# Mutating an antibody Fv against a bacterial XRE family transcriptional regulator

Target, the XRE family transcriptional regulator: MKEWLKAQGISYRKLASSMGSSAATVCKKLNGETPWQQRDLLFFHDKFGLSSDFVLGISSDADREEVA

Starting Fv, numbered sequentially along each chain: VH: EVQLVESGGGLVQPGGSLRLSCAASGFTLSDYEMHWVRQAPGKGLEWVAYIDVEFDSTYYADSVKGRFTISADTSKNTAYLQMNSLRAEDTAVYYCAREKEYEPGVPPAIEYWGQGTLVTVSS VL: DIQMTQSPSSLSASVGDRVTITCRASQSIGNWLAWYQQKPGKAPKLLIYSASRLQSGVPSRFSGSRSGTDFTLTISSLQPEDFATYYCQQSYTVWLTFGQGTKVEIK

The predicted pose of the binder on its target:
Amino acid sequence: MKEWLKAQGISYRKLASSMGSSAATVCKKLNGETPWQQRDLLFFHDKFGLSSDFVLGISSDADREEVA
Amino acid sequence: EVQLVESGGGLVQPGGSLRLSCAASGFTLSDYEMHWVRQAPGKGLEWVAYIDVEFDSTYYADSVKGRFTISADTSKNTAYLQMNSLRAEDTAVYYCAREKEYEPGVPPAIEYWGQGTLVTVSS
Amino acid sequence: DIQMTQSPSSLSASVGDRVTITCRASQSIGNWLAWYQQKPGKAPKLLIYSASRLQSGVPSRFSGSRSGTDFTLTISSLQPEDFATYYCQQSYTVWLTFGQGTKVEIK
Repeated sequence: MKEWLKAQGISYRKLASSMGSSAATVCKKLNGETPWQQRDLLFFHDKFGLSSDFVLGISSDADREEVA
Repeated sequence: EVQLVESGGGLVQPGGSLRLSCAASGFTLSDYEMHWVRQAPGKGLEWVAYIDVEFDSTYYADSVKGRFTISADTSKNTAYLQMNSLRAEDTAVYYCAREKEYEPGVPPAIEYWGQGTLVTVSS
Repeated sequence: DIQMTQSPSSLSASVGDRVTITCRASQSIGNWLAWYQQKPGKAPKLLIYSASRLQSGVPSRFSGSRSGTDFTLTISSLQPEDFATYYCQQSYTVWLTFGQGTKVEIK
């Protein structure tokens, strides 16, 4: 998730602005310190076309070969 | 009162180096997204670099990537642009710029600009 | 990269005229667009952010609008102090992209 945002040129503050959330909250969610909510997954799907598995880190961190 | 004051510009030969400074006052540098934007004589505005100290985030224009480094010293409330391997096309007035205060749901924009510092790269 | 195509590159108008400057984004950027005014020898000044929101201290004769990826800056009644170059700028990414500028000359 973080590396995808960097590749898109999307800062945490700009993402938080689009989500209607604080930059600190977005940073905590991206670091895994706070869970993503259903509304966040819907946002990423609607805005960027990202799957919930990708946003939750299921497809990228637990199984490297799955994401290829 | 927000102020940005650039310094460190001057005449330099191609291949040389300069370090620009952006002294910030009236706000805490690490609370805002900061940019360097340059303008060649008689030309338009060109984005150069970005820093967000709080979230340890930096970005560079392709034209300067690998040659320029943006940084900050929070104890001095100052941002820097280290410019190496300078080329004639880097000749410009360099502006330090601060984005508007972050608000959820509000697209950002650059609210404050410094006065600019001239960098001339010439043999 | 997101390209911003600004038109016209220059225009001449009389005091009191309605002036329109346009900017087109190469992809959807929502309302993540700002307009700046730059007078000779000076740093740019923010006029409009969020495509249509007027910055504090900017005269109400300035307005901005959006239709899809097309953005418009309007000066409803041009004043002598409005002689300047105007830039649009996308803020959708941290890689800020400016239009090439529109020089407004007052006859």

All structures and effects described here are model predictions, untested by experiment.

1. Problem: Where does VH E33R land relative to the parent, the starting Fv? Solution: Below it in predicted binding, so the parent stays. The mutation reverses a charge in CDR-H1, but neither design settles into a reliable pose, so contacts cannot explain the loss.

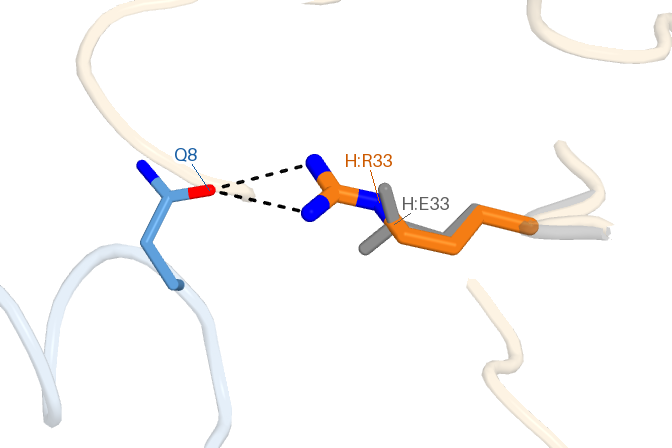
VH E33R near target Q8, with the old binder laid onto the new pose, the old side chain gray, the new one orange and the target blue. Only one of the repeated predictions is pictured each time, with dashes for its possible hydrogen bonds; the text goes by what most predictions agree on, which may be fewer bonds.

2. Problem: What happens to binding with VL T93S? Solution: It is predicted to stay level, and T93 remains. Serine keeps the hydroxyl and drops a methyl group in CDR-L3, and the pose is uncertain either way.

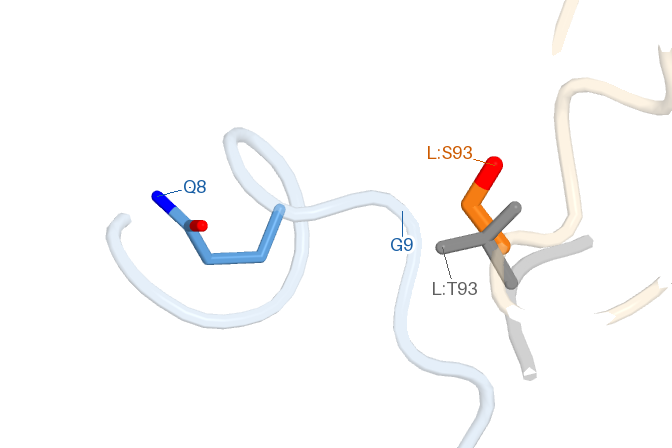
VL T93S with target Q8 and G9.

3. Problem: Would VH E33Y outcompete the parent for the target? Solution: No, it is expected to lose and is dropped. There is still no dependable pose, but with both arginine and tyrosine faring worse, the acid or its smaller size may matter.

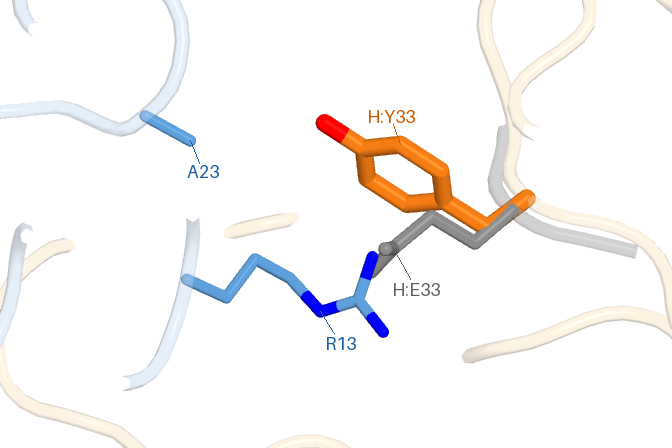
VH E33Y with target R13 and A23, the old binder laid onto the new pose.

4. Problem: Is VL W32S a stronger or weaker binder than the parent? Solution: Neither, by prediction, so W32 stays. The small serine in CDR-L1 makes no lasting contact with the target, and the parent's pose is too uncertain to show what the tryptophan does.

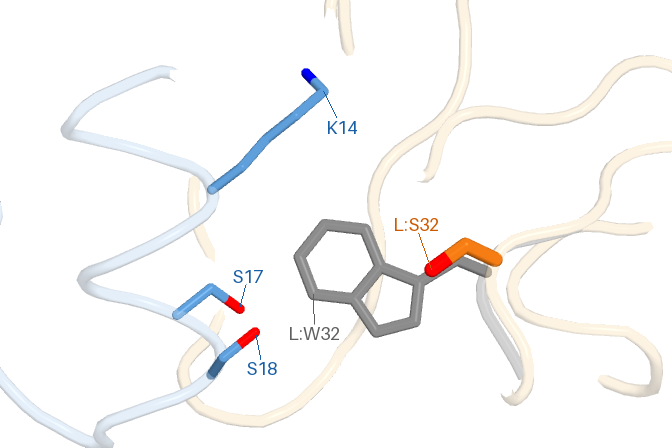
VL W32S with target K14, S17 and S18.

5. Problem: VH G105L + VL T93N, keep or toss? Solution: Predicted binding is unaffected, so the parent stands. Contacts do emerge: VH L105 in CDR-H3 forms a backbone-to-backbone hydrogen bond with target S17 and rests against G20, while VL N93 meets target G9. A better-defined pose need not mean a better design.

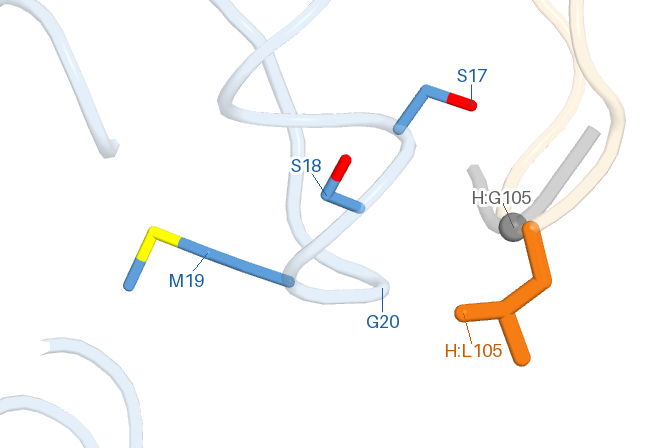
VH G105L with target S17, S18, M19 and G20.

6. Problem: Where does VH G105Y land relative to the parent? Solution: Above it in predicted binding, and it becomes the new parent. VH Y105 makes the same backbone bond to target S17 as leucine does, but covers M19 as well as G20. The broad ring plausibly buries surface at this helix end that glycine, lacking a side chain, cannot.

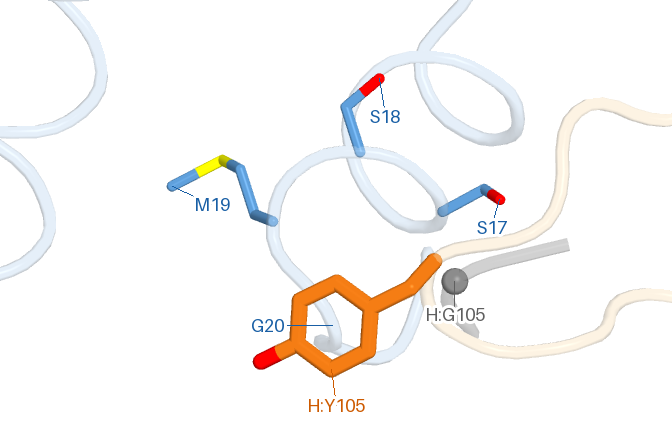
VH G105Y with target S17, S18, M19 and G20.

7. Problem: What happens to binding with VH D52G + Y59E + E99A? Solution: It is predicted to deteriorate sharply, and the mutant is discarded. In the parent, VH D52 and E99 form salt bridges with target R13 and K14 respectively, and VH Y59 lies against target K6. The mutant has no reliable pose. Losing the acids is a likely cause, though no mutation is isolated.

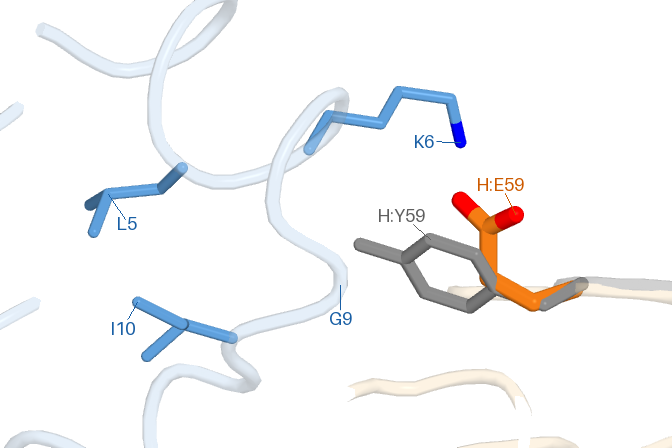
VH Y59E with target L5, K6, G9 and I10, the mutant laid onto the parent's pose.

8. Problem: Would VH V106I outcompete the parent? Solution: Plausibly not; the models look evenly matched, and V106 stays. Both residues hydrogen-bond to target S17 through their backbone, which may be why an extra methylene changes little.

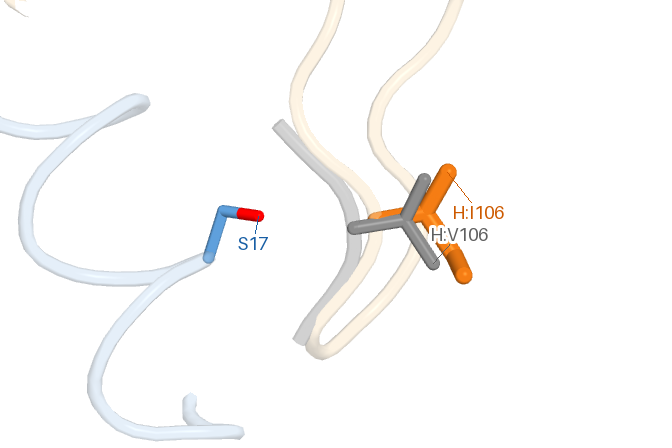
VH V106I with target S17.

9. Problem: Is VH E33W stronger or weaker than the parent? Solution: Far weaker, by prediction, so E33 stays. The glutamate hydrogen-bonds to target S11, sits against R13 and forms a salt bridge with K14. With tryptophan the pose becomes uncertain. This polar, positive patch seems to suit a compact acid, which would also explain the arginine and tyrosine results.

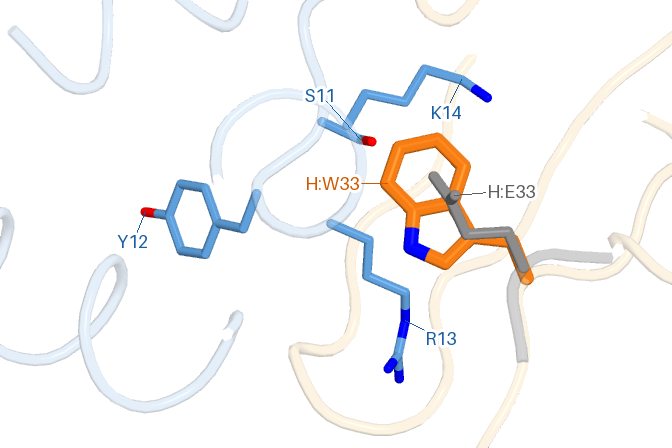
VH E33W with target S11, Y12, R13 and K14, the mutant laid onto the parent's pose.

10. Problem: VH E54K + F55Y + Y105G, keep or toss? Solution: Toss; predicted binding worsens. In CDR-H2, K54 only grazes target R13, where glutamate forms a salt bridge. VH Y55 retains phenylalanine's contacts with target Y12, R13, A23 and C27 and adds a hydrogen bond to the A24 backbone. VH G105 keeps its bond to target S17 but gives up M19 and G20. The charge reversal and the missing ring probably outweigh the new bond.

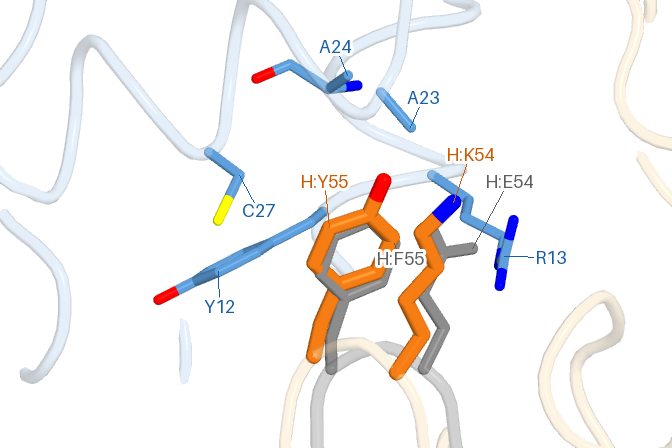
VH F55Y and E54K with target Y12, R13, A23, A24 and C27.

11. Problem: Where does VH E103Q + Y105N + VL W95F land? Solution: Below the parent in predicted binding, so it is dropped. VH Q103 and N105 preserve the backbone bonds to target S17, and VL F95 still touches target Q8 and G9. However, VH N105 no longer covers target M19 and G20, and the backbones of VH S30 and D31 let go of target R13. Either loss could contribute.

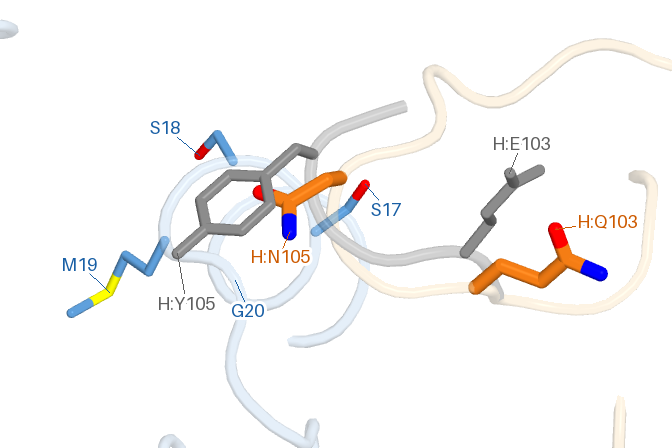
VH Y105N and E103Q with target S17, S18, M19 and G20.

12. Problem: What happens to binding with VL S91D + T93S? Solution: It is predicted to improve, and both mutations are carried forward. VL S91 only brushes target K14, whereas D91 engages it with a salt bridge and a backbone hydrogen bond. VL S93 meets target G9 just as threonine does, and VH Y105 gains a hydrogen bond to the backbone of target M19. The new charge pair is the likelier cause, although S91D is never tried alone.

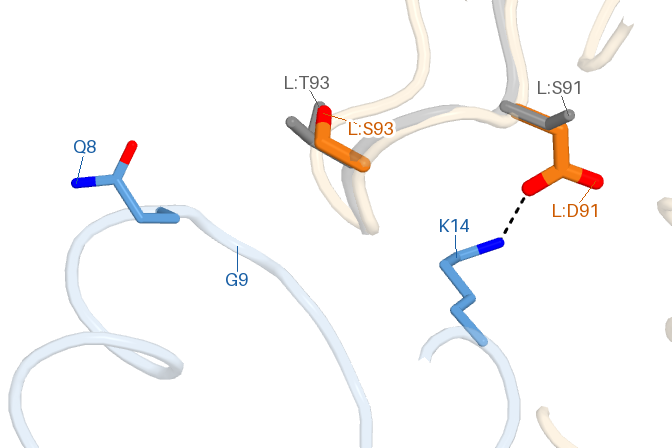
VL T93S and S91D with target Q8, G9 and K14.

13. Problem: Would VL W95R outcompete the parent? Solution: Yes, it is expected to, and it becomes the parent. Tryptophan lies along target A7, Q8 and G9, while arginine makes no persistent contact with the target. The contacts do not explain this gain.

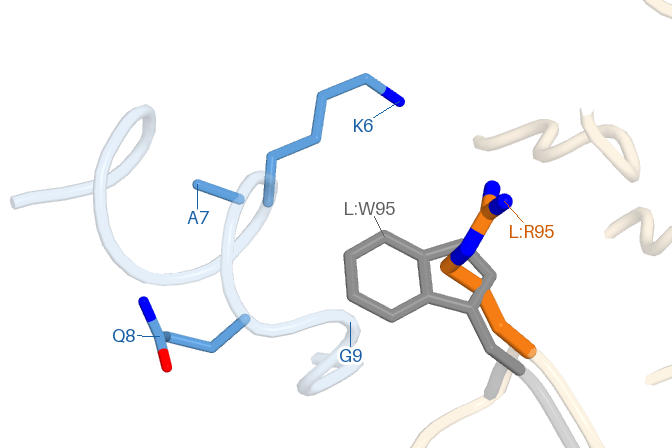
VL W95R with target K6, A7, Q8 and G9.

14. Problem: Is VH D52F + P104V + Y105G stronger or weaker than the parent? Solution: Much weaker in the model, and it is discarded. The mutations remove the salt bridge from VH D52 to target R13, the rigid proline beside target G20, and the ring covering target S18 to G20. No reliable pose remains, and the blame cannot be divided among them.

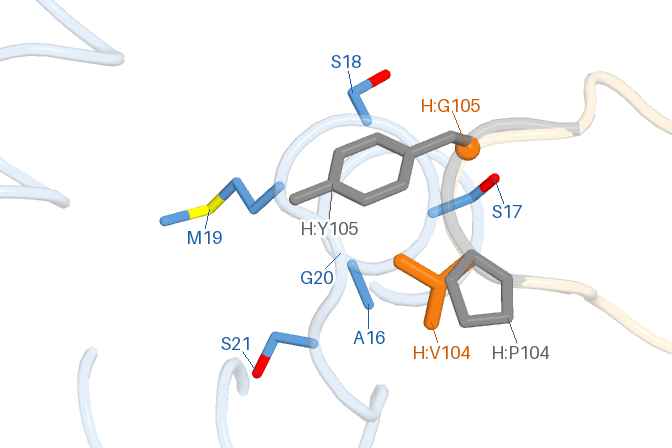
VH Y105G and P104V with target A16 through S21, the mutant laid onto the parent's pose.

15. Problem: VH Y59W + I110V + VL Y92F, keep or toss? Solution: Keep all three; predicted binding improves. VH W59 retains tyrosine's contacts with target K6 and G9 and adds a hydrogen bond to the K6 backbone, presumably through its indole NH. VH 110 has no steady target contact before or after. VL F92 still skims target G9 and K14 but loses a faint touch on F48. Tryptophan offers the clearest explanation, though it is not isolated.

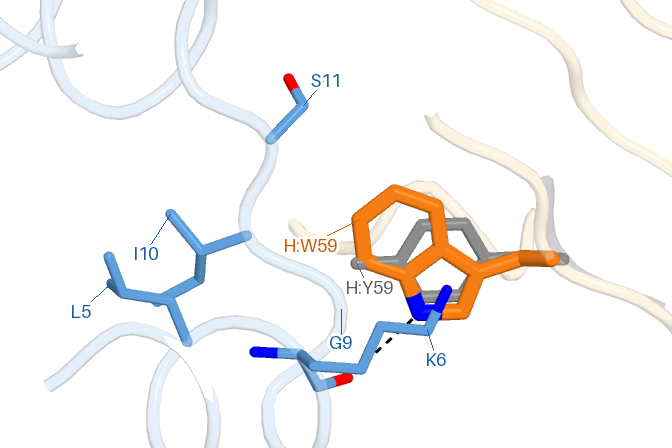
VH Y59W with target L5, K6, G9, I10 and S11.

16. Problem: Where does VH E33D + W59Y + Y105G land? Solution: Far below the parent in predicted binding, so it is dropped. VH D33 keeps the hydrogen bond to target S11 and even adds a salt bridge with R13. But VH Y59 loses the bond to the target K6 backbone, VH G105 uncovers target S18 to G20, and VH Y102 loses its hydrogen bond to target K14. These losses probably outweigh the new charge pair.

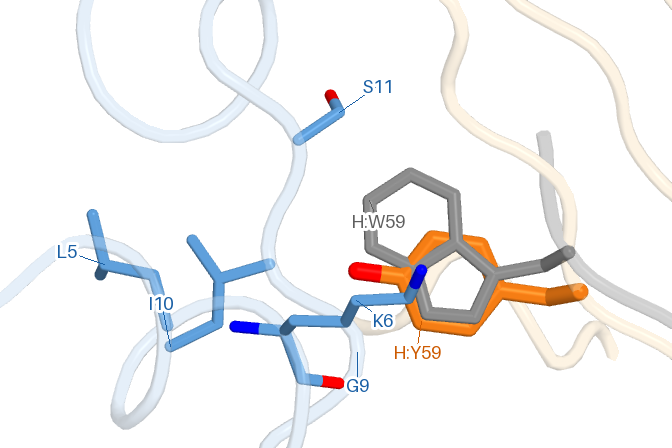
VH W59Y with target L5, K6, G9, I10 and S11.

17. Problem: What happens to binding with VH F55M + W59Q + Y102D? Solution: It is predicted to fall steeply, and the parent stays. In the parent, VH F55 nestles among target Y12, R13, A23, A24 and C27, VH W59 covers target K6 and G9, and VH Y102 lies along target R13, K14 and S17. With these rings gone, the pose is uncertain. Even an added acid near the positive patch apparently cannot compensate.

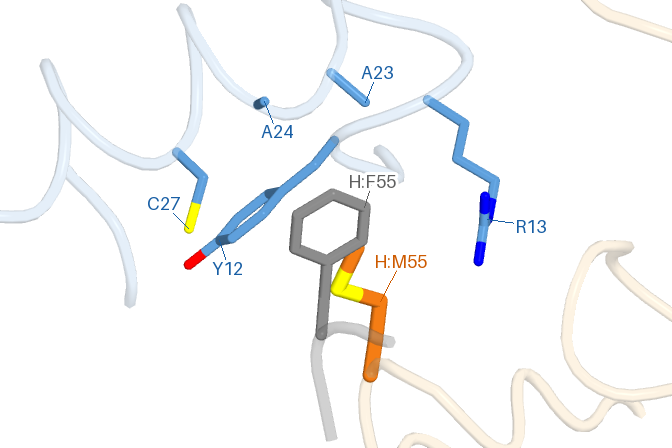
VH F55M with target Y12, R13, A23, A24 and C27.

The best design is mutant 15, which carries VH Y59W + G105Y + I110V and VL S91D + Y92F + T93S + W95R. It has a confidently modelled interface and is predicted to bind far better than the starting Fv.

Final sequence: VH: EVQLVESGGGLVQPGGSLRLSCAASGFTLSDYEMHWVRQAPGKGLEWVAYIDVEFDSTWYADSVKGRFTISADTSKNTAYLQMNSLRAEDTAVYYCAREKEYEPYVPPAVEYWGQGTLVTVSS VL: DIQMTQSPSSLSASVGDRVTITCRASQSIGNWLAWYQQKPGKAPKLLIYSASRLQSGVPSRFSGSRSGTDFTLTISSLQPEDFATYYCQQDFSVRLTFGQGTKVEIK

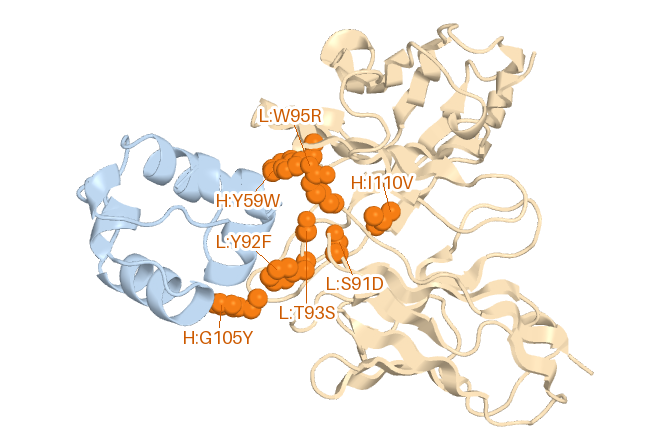
The final complex, with the target pale blue, the binder pale orange and side chains that differ from the start as orange spheres.

The predictions favor a binder that surrounds target R13 and K14 with acids. VH D52 and E54 pair with R13, VL D91 pairs with K14, and VH E33 sits against R13 while hydrogen-bonding to target S11. Around this charged center they favor aromatic rings: tyrosine at VH 105 over target S18 to G20, tryptophan at VH 59 by target K6 and G9, phenylalanine at VH 55 between target Y12 and C27, and tyrosine at VH 102 along target R13 and K14. Backbone hydrogen bonds complete the interface, from VH 30 and 31 to target R13, VH 103 and 105 to target S17, and VL 94 to target G9. At VL 95, arginine is preferred to tryptophan for reasons the contacts leave open.

The predictions disfavor arginine or an aromatic residue at VH 33. They also disfavor stripping the CDR-H2 acids or the interface rings of VH, although that evidence comes mostly from combined mutations.